Interviewer: The target is a BON domain-containing protein from a Caldilineaceae bacterium: MVKVSNNAAEKMVAWRVRDAMARHPSLNSASARIDVRTERNEAGQLVVVLHGWTLDEQLHRLAFRLAMNATACPVQIKLATADKPETKQRRKQKSDAAHI

The starting nanobody, numbered sequentially like the target, is: EVQLAESGGGLVEPGGSLRLSCAASGRVSNINAMGWGRQAPGKQRELVATINTNGYTDYVDSVKGRFTISRDNAKNTVYLQMNSLKPEDTAVYYCNALFVTSEYRQAESWGQGTQVTVSS

Designer: Every structure and outcome here comes from comparing computer predictions, and none is measured.

Interviewer: Rate R105Q in the binder's CDR3: does it help, hurt or make no difference?

Designer: It is predicted to be about neutral. Arginine and glutamine both only graze the target's Phe64, which suggests a peripheral position. Nearby, the binder's Glu103 loses its salt bridge to target Arg61, while binder Tyr104 gains a hydrogen bond to that arginine. The starting design stays as the reference, the best so far, on which each new design is built.

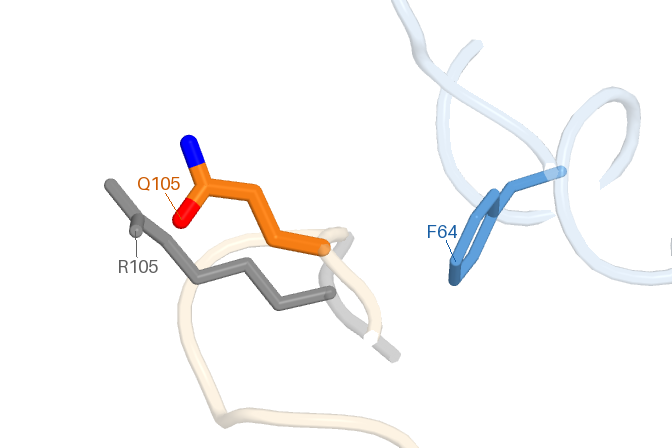
R105Q beside target Phe64, with the old side chain gray, the new one orange and target residues blue. Dashes in these pictures mark polar contacts in a single prediction; a bond that most other predictions lack is treated as absent in the text.

Interviewer: Would you class N54Q in CDR2, with Y104A and Q106L in CDR3, as affinity-enhancing, affinity-reducing or neutral?

Designer: Strongly affinity-reducing in the prediction, with no reliable binding pose. In the reference, binder Asn54, Tyr104 and Gln106 hydrogen-bond to the target backbone at Asn69, Glu57 and Val75, respectively. Alanine also removes a ring that rests on target His60 and Arg61. The swaps come together, so I can't divide the blame.

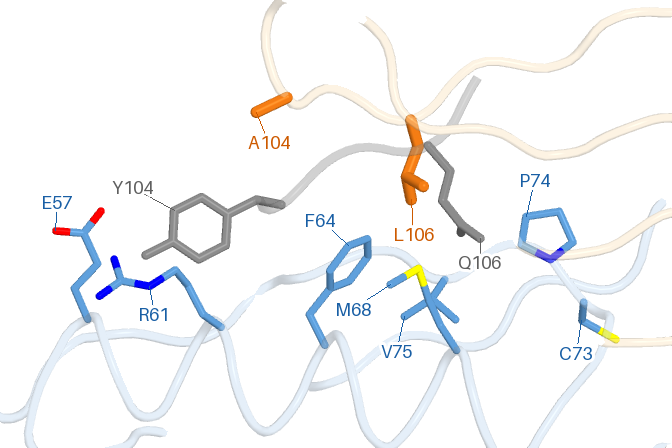
Q106L and Y104A on the reference pose, near target Glu57, Arg61, Phe64 and Val75.

Interviewer: Claim: N52T, in CDR2, makes a better binder. Agree or disagree?

Designer: Disagree; it is predicted to bind far worse, and no longer docks convincingly. The binder's Asn52 hydrogen-bonds to the backbone of target Met68, Asn69 and Thr71, where a helix runs into a loop. Threonine is polar too, but its shorter, branched side chain probably can't reproduce the amide's geometry.

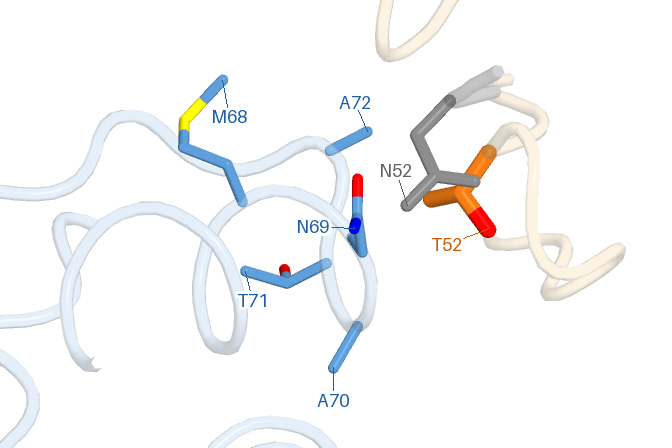
N52T beside target Met68, Asn69, Thr71 and Ala72.

Interviewer: Could N52L, Y104S and R105K cost the binder some grip?

Designer: Yes, the modelled grip loosens greatly, leaving no dependable pose. At binder position 52, leucine is roughly asparagine's size but its side chain can't hydrogen-bond. Serine at 104 gives up the ring, while lysine at 105 keeps the charge. The first two seem the likelier causes.

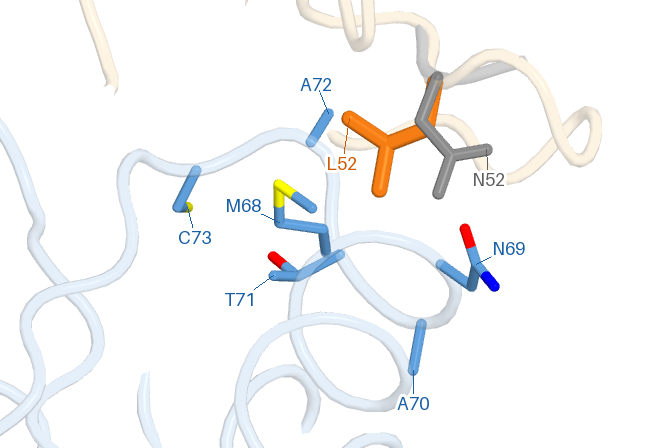
N52L on the reference pose, near target Met68, Asn69 and Thr71.

Interviewer: How do you rate T50L in CDR2 with Q106I?

Designer: They hurt the prediction badly, and no clear pose emerges. Binder Thr50 sits against target Ala72, where leucine may be too bulky. Binder Gln106 lies on target Phe64 and Met68 while bonding to the Val75 backbone, a polar job that isoleucine's side chain can't do. Either swap could be responsible.

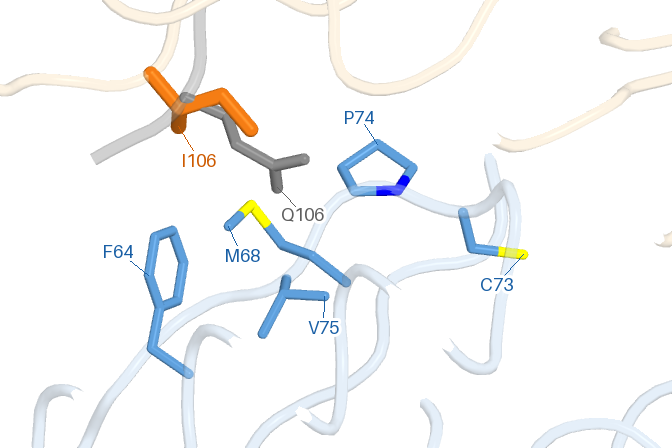
Q106I on the reference pose, near target Phe64, Met68 and Val75.

Interviewer: Classify T50S with Y104D: enhancing, reducing or neutral?

Designer: Predicted affinity falls steeply, and the docking becomes uncertain. Serine removes a methyl group from the binder beside target Ala72. Aspartate replaces the binder's Tyr104 ring with a short acid near the target's Glu57, so lost packing and charge repulsion are both plausible.

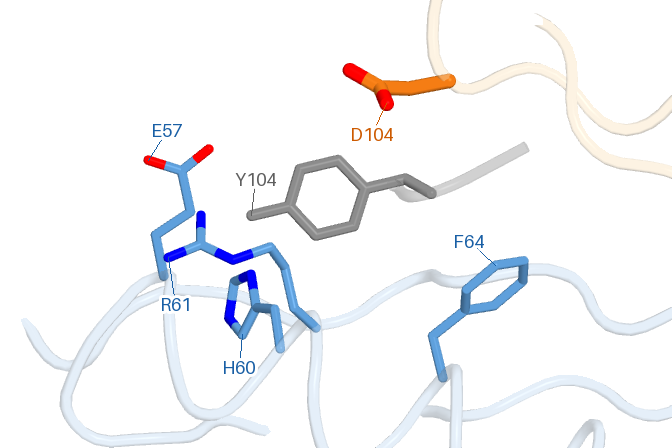
Y104D on the reference pose, near target Glu57, His60, Arg61 and Phe64.

Interviewer: Suppose I claim that Y104A alone binds better. Do you agree?

Designer: No, it is computed to bind far worse, without a trustworthy pose. This isolates the binder's Tyr104 as important. Alanine removes both the ring against target His60 and Arg61 and the hydroxyl that can bond to the Glu57 backbone, so it doesn't tell us which matters.

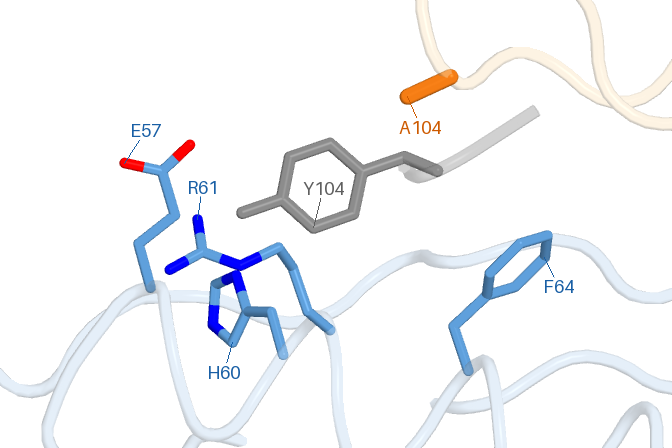
Y104A on the reference pose, near target Glu57, His60 and Arg61.

Interviewer: Might D58Y in CDR2 and E108Q in CDR3 loosen the grip?

Designer: No, the predicted grip tightens greatly, and this becomes the reference. Binder position 58 trades a salt bridge with target Arg16 for a ring nestled against target Val13, Leu46 and Cys73. Binder Gln108 keeps the glutamate's hydrogen bond to target Gln45. Covering that hydrophobic patch may be worth more than the salt bridge, though the pair also removes negative charge and neither swap is isolated.

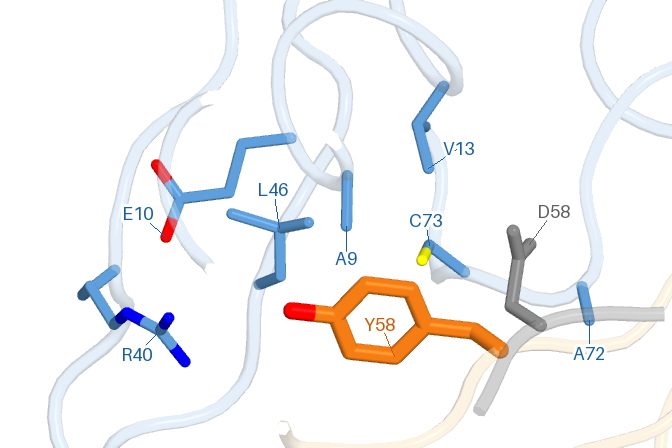
D58Y among target Val13, Arg40, Leu46 and Cys73.

Interviewer: Does Q106W help, hurt or leave things level?

Designer: It hurts a great deal in the prediction, which finds no convincing pose. Tryptophan might seem suited to the target's Phe64 and Met68, but it probably can't fit there while preserving the bond from binder Gln106 to the target's Val75 backbone.

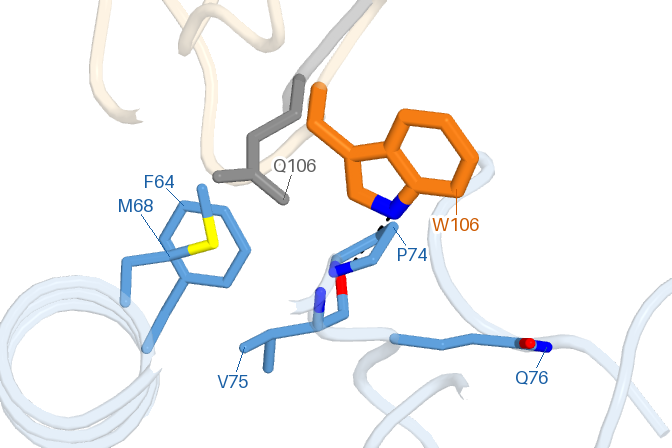
Q106W beside target Phe64, Met68 and Val75.

Interviewer: How would you classify N32H in CDR1, with T101V and Q108R in CDR3?

Designer: Affinity-enhancing, as modelled, and all three enter the reference. Binder Asn32 only brushes target Met68, whereas histidine packs against it and hydrogen-bonds to the backbone of target Met68 and Thr71. Binder position 101 has no lasting contact either way, and Arg108 gives up the bond to target Gln45. Binder Tyr104 also gains contact with target Ile77. Histidine is the likeliest contributor, but that is an inference.

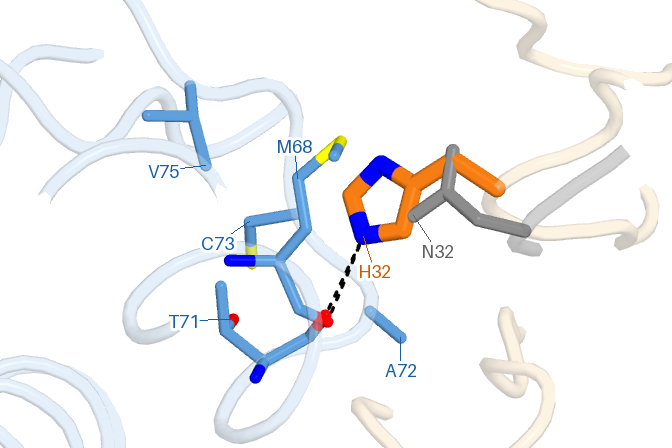
N32H beside target Met68, Thr71 and Ala72.

Interviewer: Agree or disagree: N52Y, with L98V and Y104Q in CDR3, improves binding?

Designer: Disagree; predicted binding is far worse, with no settled pose. On the binder, a bulky tyrosine replaces the backbone-binding Asn52, valine shortens the side chain touching target Pro74, and glutamine removes the ring at 104. Positions 52 and 104 have each proved sensitive alone, so this says little about valine.

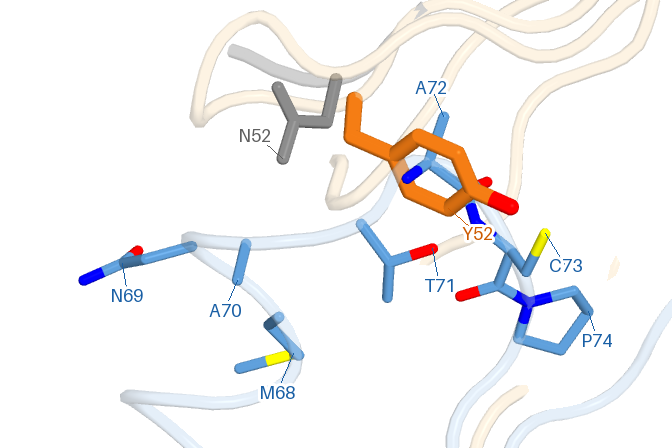
N52Y on the reference pose, near target Met68, Asn69, Thr71 and Ala72.

Interviewer: Could Y104D with R108P weaken the hold?

Designer: Yes, the modelled hold loosens, though a pose survives. Binder Tyr104 by now spans target His60, Arg61, Phe64 and Ile77, while aspartate merely skims the last two. Proline loses binder Arg108's faint contacts with target Gln45 and Pro74, and may constrain the loop. The missing ring is again a plausible cause.

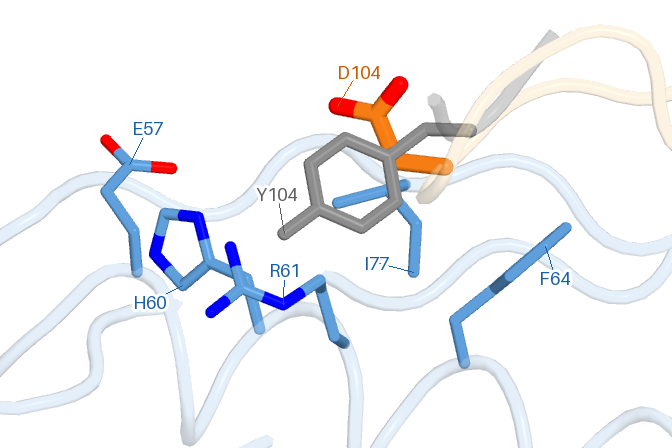
Y104D beside target His60, Arg61, Phe64 and Ile77.

Interviewer: Rate T57E in CDR2, with V100E and Q106Y in CDR3.

Designer: They are predicted to hurt, and the pose shifts. Binder Glu100 forms a salt bridge with target Arg65, but gives up valine's packing on target Phe64 and Met68. Binder Tyr106 covers those residues, yet lacks the bond to the target's Val75 backbone. Binder position 57 stays marginal. The new contacts apparently don't repay the losses, which include binder His32's bond to target Thr71.

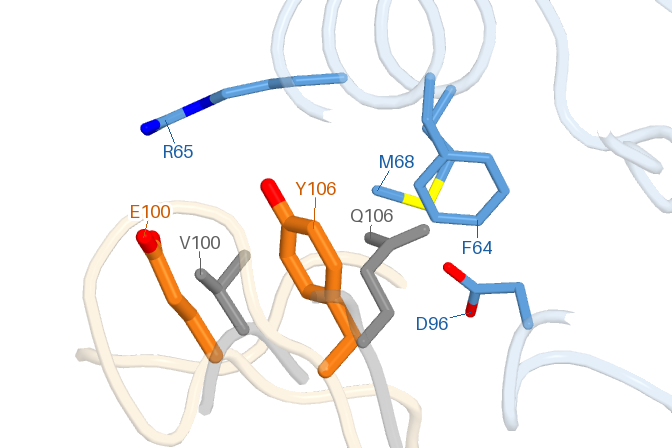
Q106Y and V100E near target Phe64, Arg65 and Met68, with the old binder laid onto the new pose.

Interviewer: Is I51L in CDR2, with E103D in CDR3, enhancing, reducing or neutral?

Designer: Sharply reducing for predicted affinity. Binder position 51 loses only a glancing contact with target Ala72, and binder Asp103 actually makes a salt bridge with target Arg61. Those local changes don't explain the drop. Elsewhere, binder His32, Tyr58 and Tyr104 lose hydrogen bonds to target Thr71, Arg40 and Glu57, respectively, so the fit may be disturbed more widely.

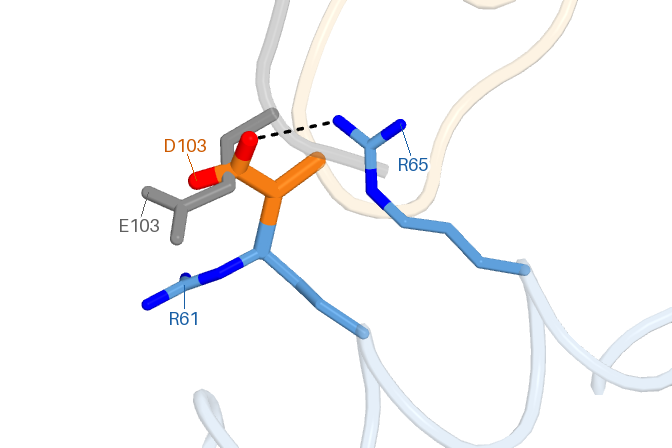
E103D near target Arg61 and Arg65, with the old binder laid onto the new pose.

Interviewer: Claim: Y56S in CDR2, with L98I, gives a better binder. Your view?

Designer: I disagree; it is expected to bind far worse, and its placement becomes unreliable. Binder Tyr56 lies across target Arg16, Asn69 and Ala70, a surface that serine is too small to cover. Isoleucine at binder position 98 moves a branch closer to the backbone, perhaps spoiling the fit with target Pro74. Their effects can't be separated.

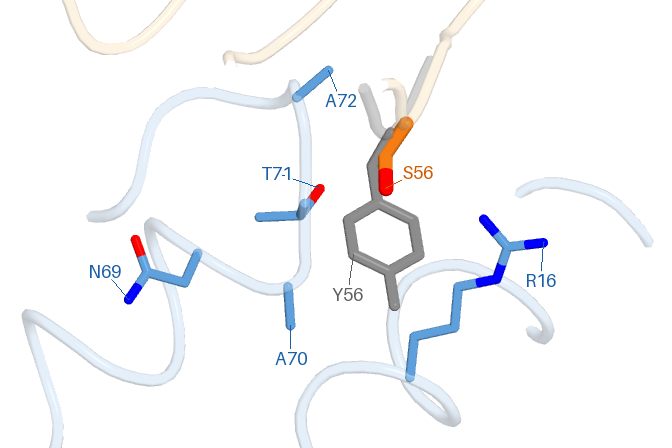
Y56S beside target Arg16, Asn69 and Ala70.

Interviewer: Could N52I, N54S and L98Y cost some grip?

Designer: Yes, much of the predicted grip goes, along with any credible pose. The first two remove binder amides that hold the target backbone around Asn69, and the third puts a large ring by target Pro74. The result fits a need for asparagine at 52, without isolating it.

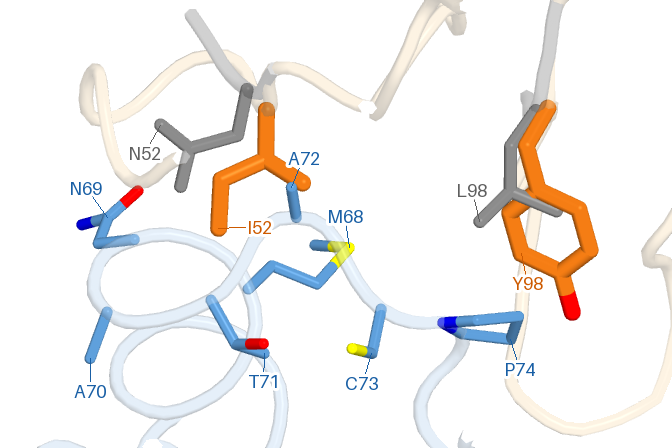
N52I and L98Y on the reference pose, near target Met68, Asn69, Thr71 and Pro74.

Interviewer: Do Y58D and R108Y help, hurt or change nothing?

Designer: They hurt heavily in the prediction. Back as aspartate, binder position 58 loses its packing on target Val13 and Leu46 and its bond to Arg40, and only grazes Ala72 and Cys73. Binder Tyr108 packs against and hydrogen-bonds to target Gln45, but that doesn't rescue the design. This strengthens the case for Tyr58, though it is another paired change.

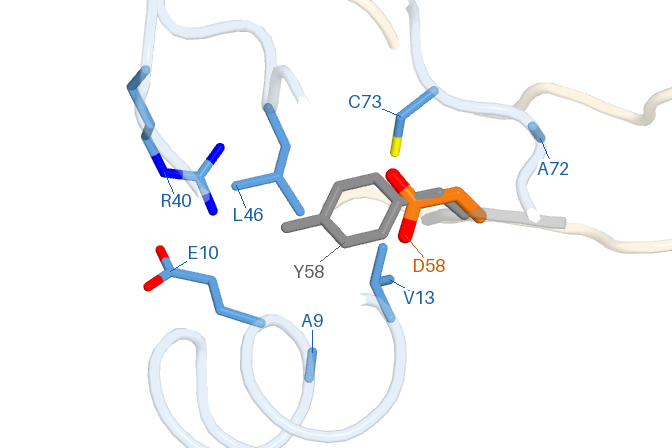
Y58D among target Val13, Arg40, Leu46 and Cys73.

Interviewer: Where does L98F fall: enhancing, reducing or neutral?

Designer: It greatly reduces computed affinity. Leucine and phenylalanine both pack against target Pro74, so the contacts don't explain it. The binder may need leucine's particular shape here, which would fit the poor showing of designs carrying valine, isoleucine or tyrosine.

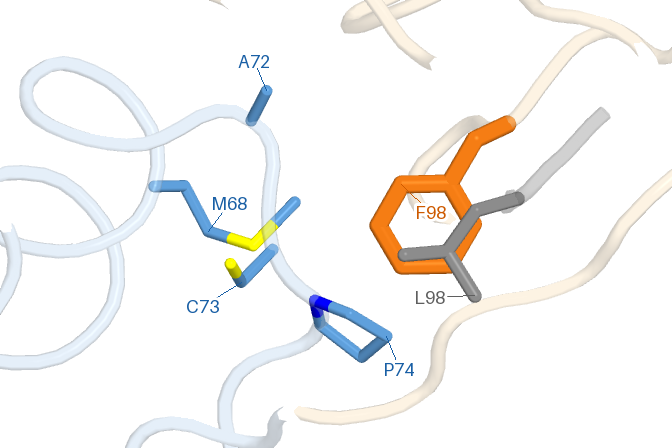
L98F beside target Cys73 and Pro74.

Interviewer: Claim: Y104F binds better than the reference. Agree or disagree?

Designer: Agree, it is predicted to bind better and becomes the reference. The binder loses its hydrogen bond to the target's Glu57 backbone, but the ring still rests on target His60, Arg61, Phe64 and Ile77. Given the results with alanine and the polar replacements, I infer that the ring is what counts. The hydroxyl may not repay the cost of shedding water.

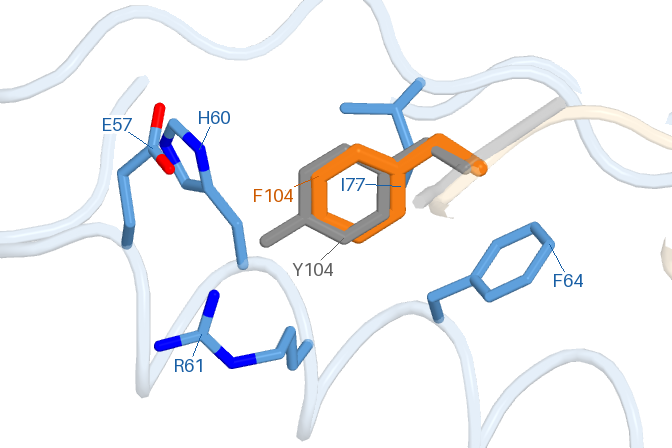
Y104F beside target Glu57, His60, Arg61, Phe64 and Ile77.

Interviewer: Which design is best overall?

Designer: That one, with a confidently modelled interface and far better predicted binding than the start. It carries N32H, D58Y, T101V, Y104F and E108R, the last by way of glutamine: EVQLAESGGGLVEPGGSLRLSCAASGRVSNIHAMGWGRQAPGKQRELVATINTNGYTYYVDSVKGRFTISRDNAKNTVYLQMNSLKPEDTAVYYCNALFVVSEFRQARSWGQGTQVTVSS

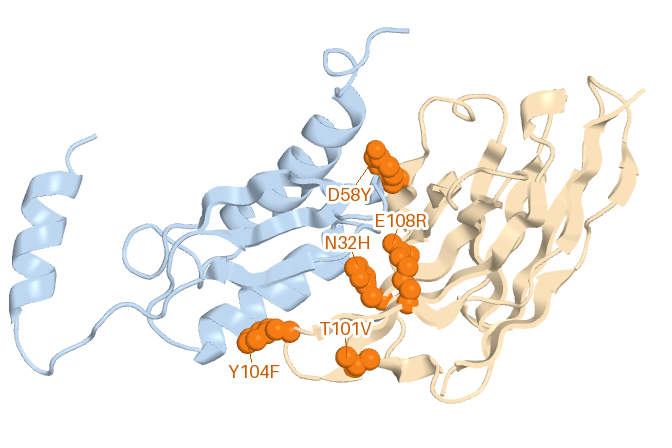
The final complex, with the target pale blue, the binder pale orange and side chains that differ from the start as orange spheres.

Interviewer: What does this target want from a binder?

Designer: The predictions favor polar side chains that meet its backbone, flanked by aromatic rings. On the binder, Asn52 holds the target's stretch from Met68 to Thr71, joined by Asn54 and His32, while Gln106 reaches target Val75. Binder Phe104 covers target His60, Arg61, Phe64 and Ile77. Binder Tyr58 lies on target Ala9, Val13, Leu46 and Cys73, and Tyr56 on target Arg16, Asn69 and Ala70. Between them, the binder's modestly sized Ala33 and Thr50 meet target Ala72, Leu98 meets Pro74 and Val100 meets Met68.

Single swaps give the firmest evidence, at binder positions 52, 98, 104 and 106; most other preferences are inferred from combinations. The predictions argue against replacing Asn52, adding bulk at 98 or 106, or removing the rings at 56, 58 and 104. They also discourage giving up good packing for a salt bridge.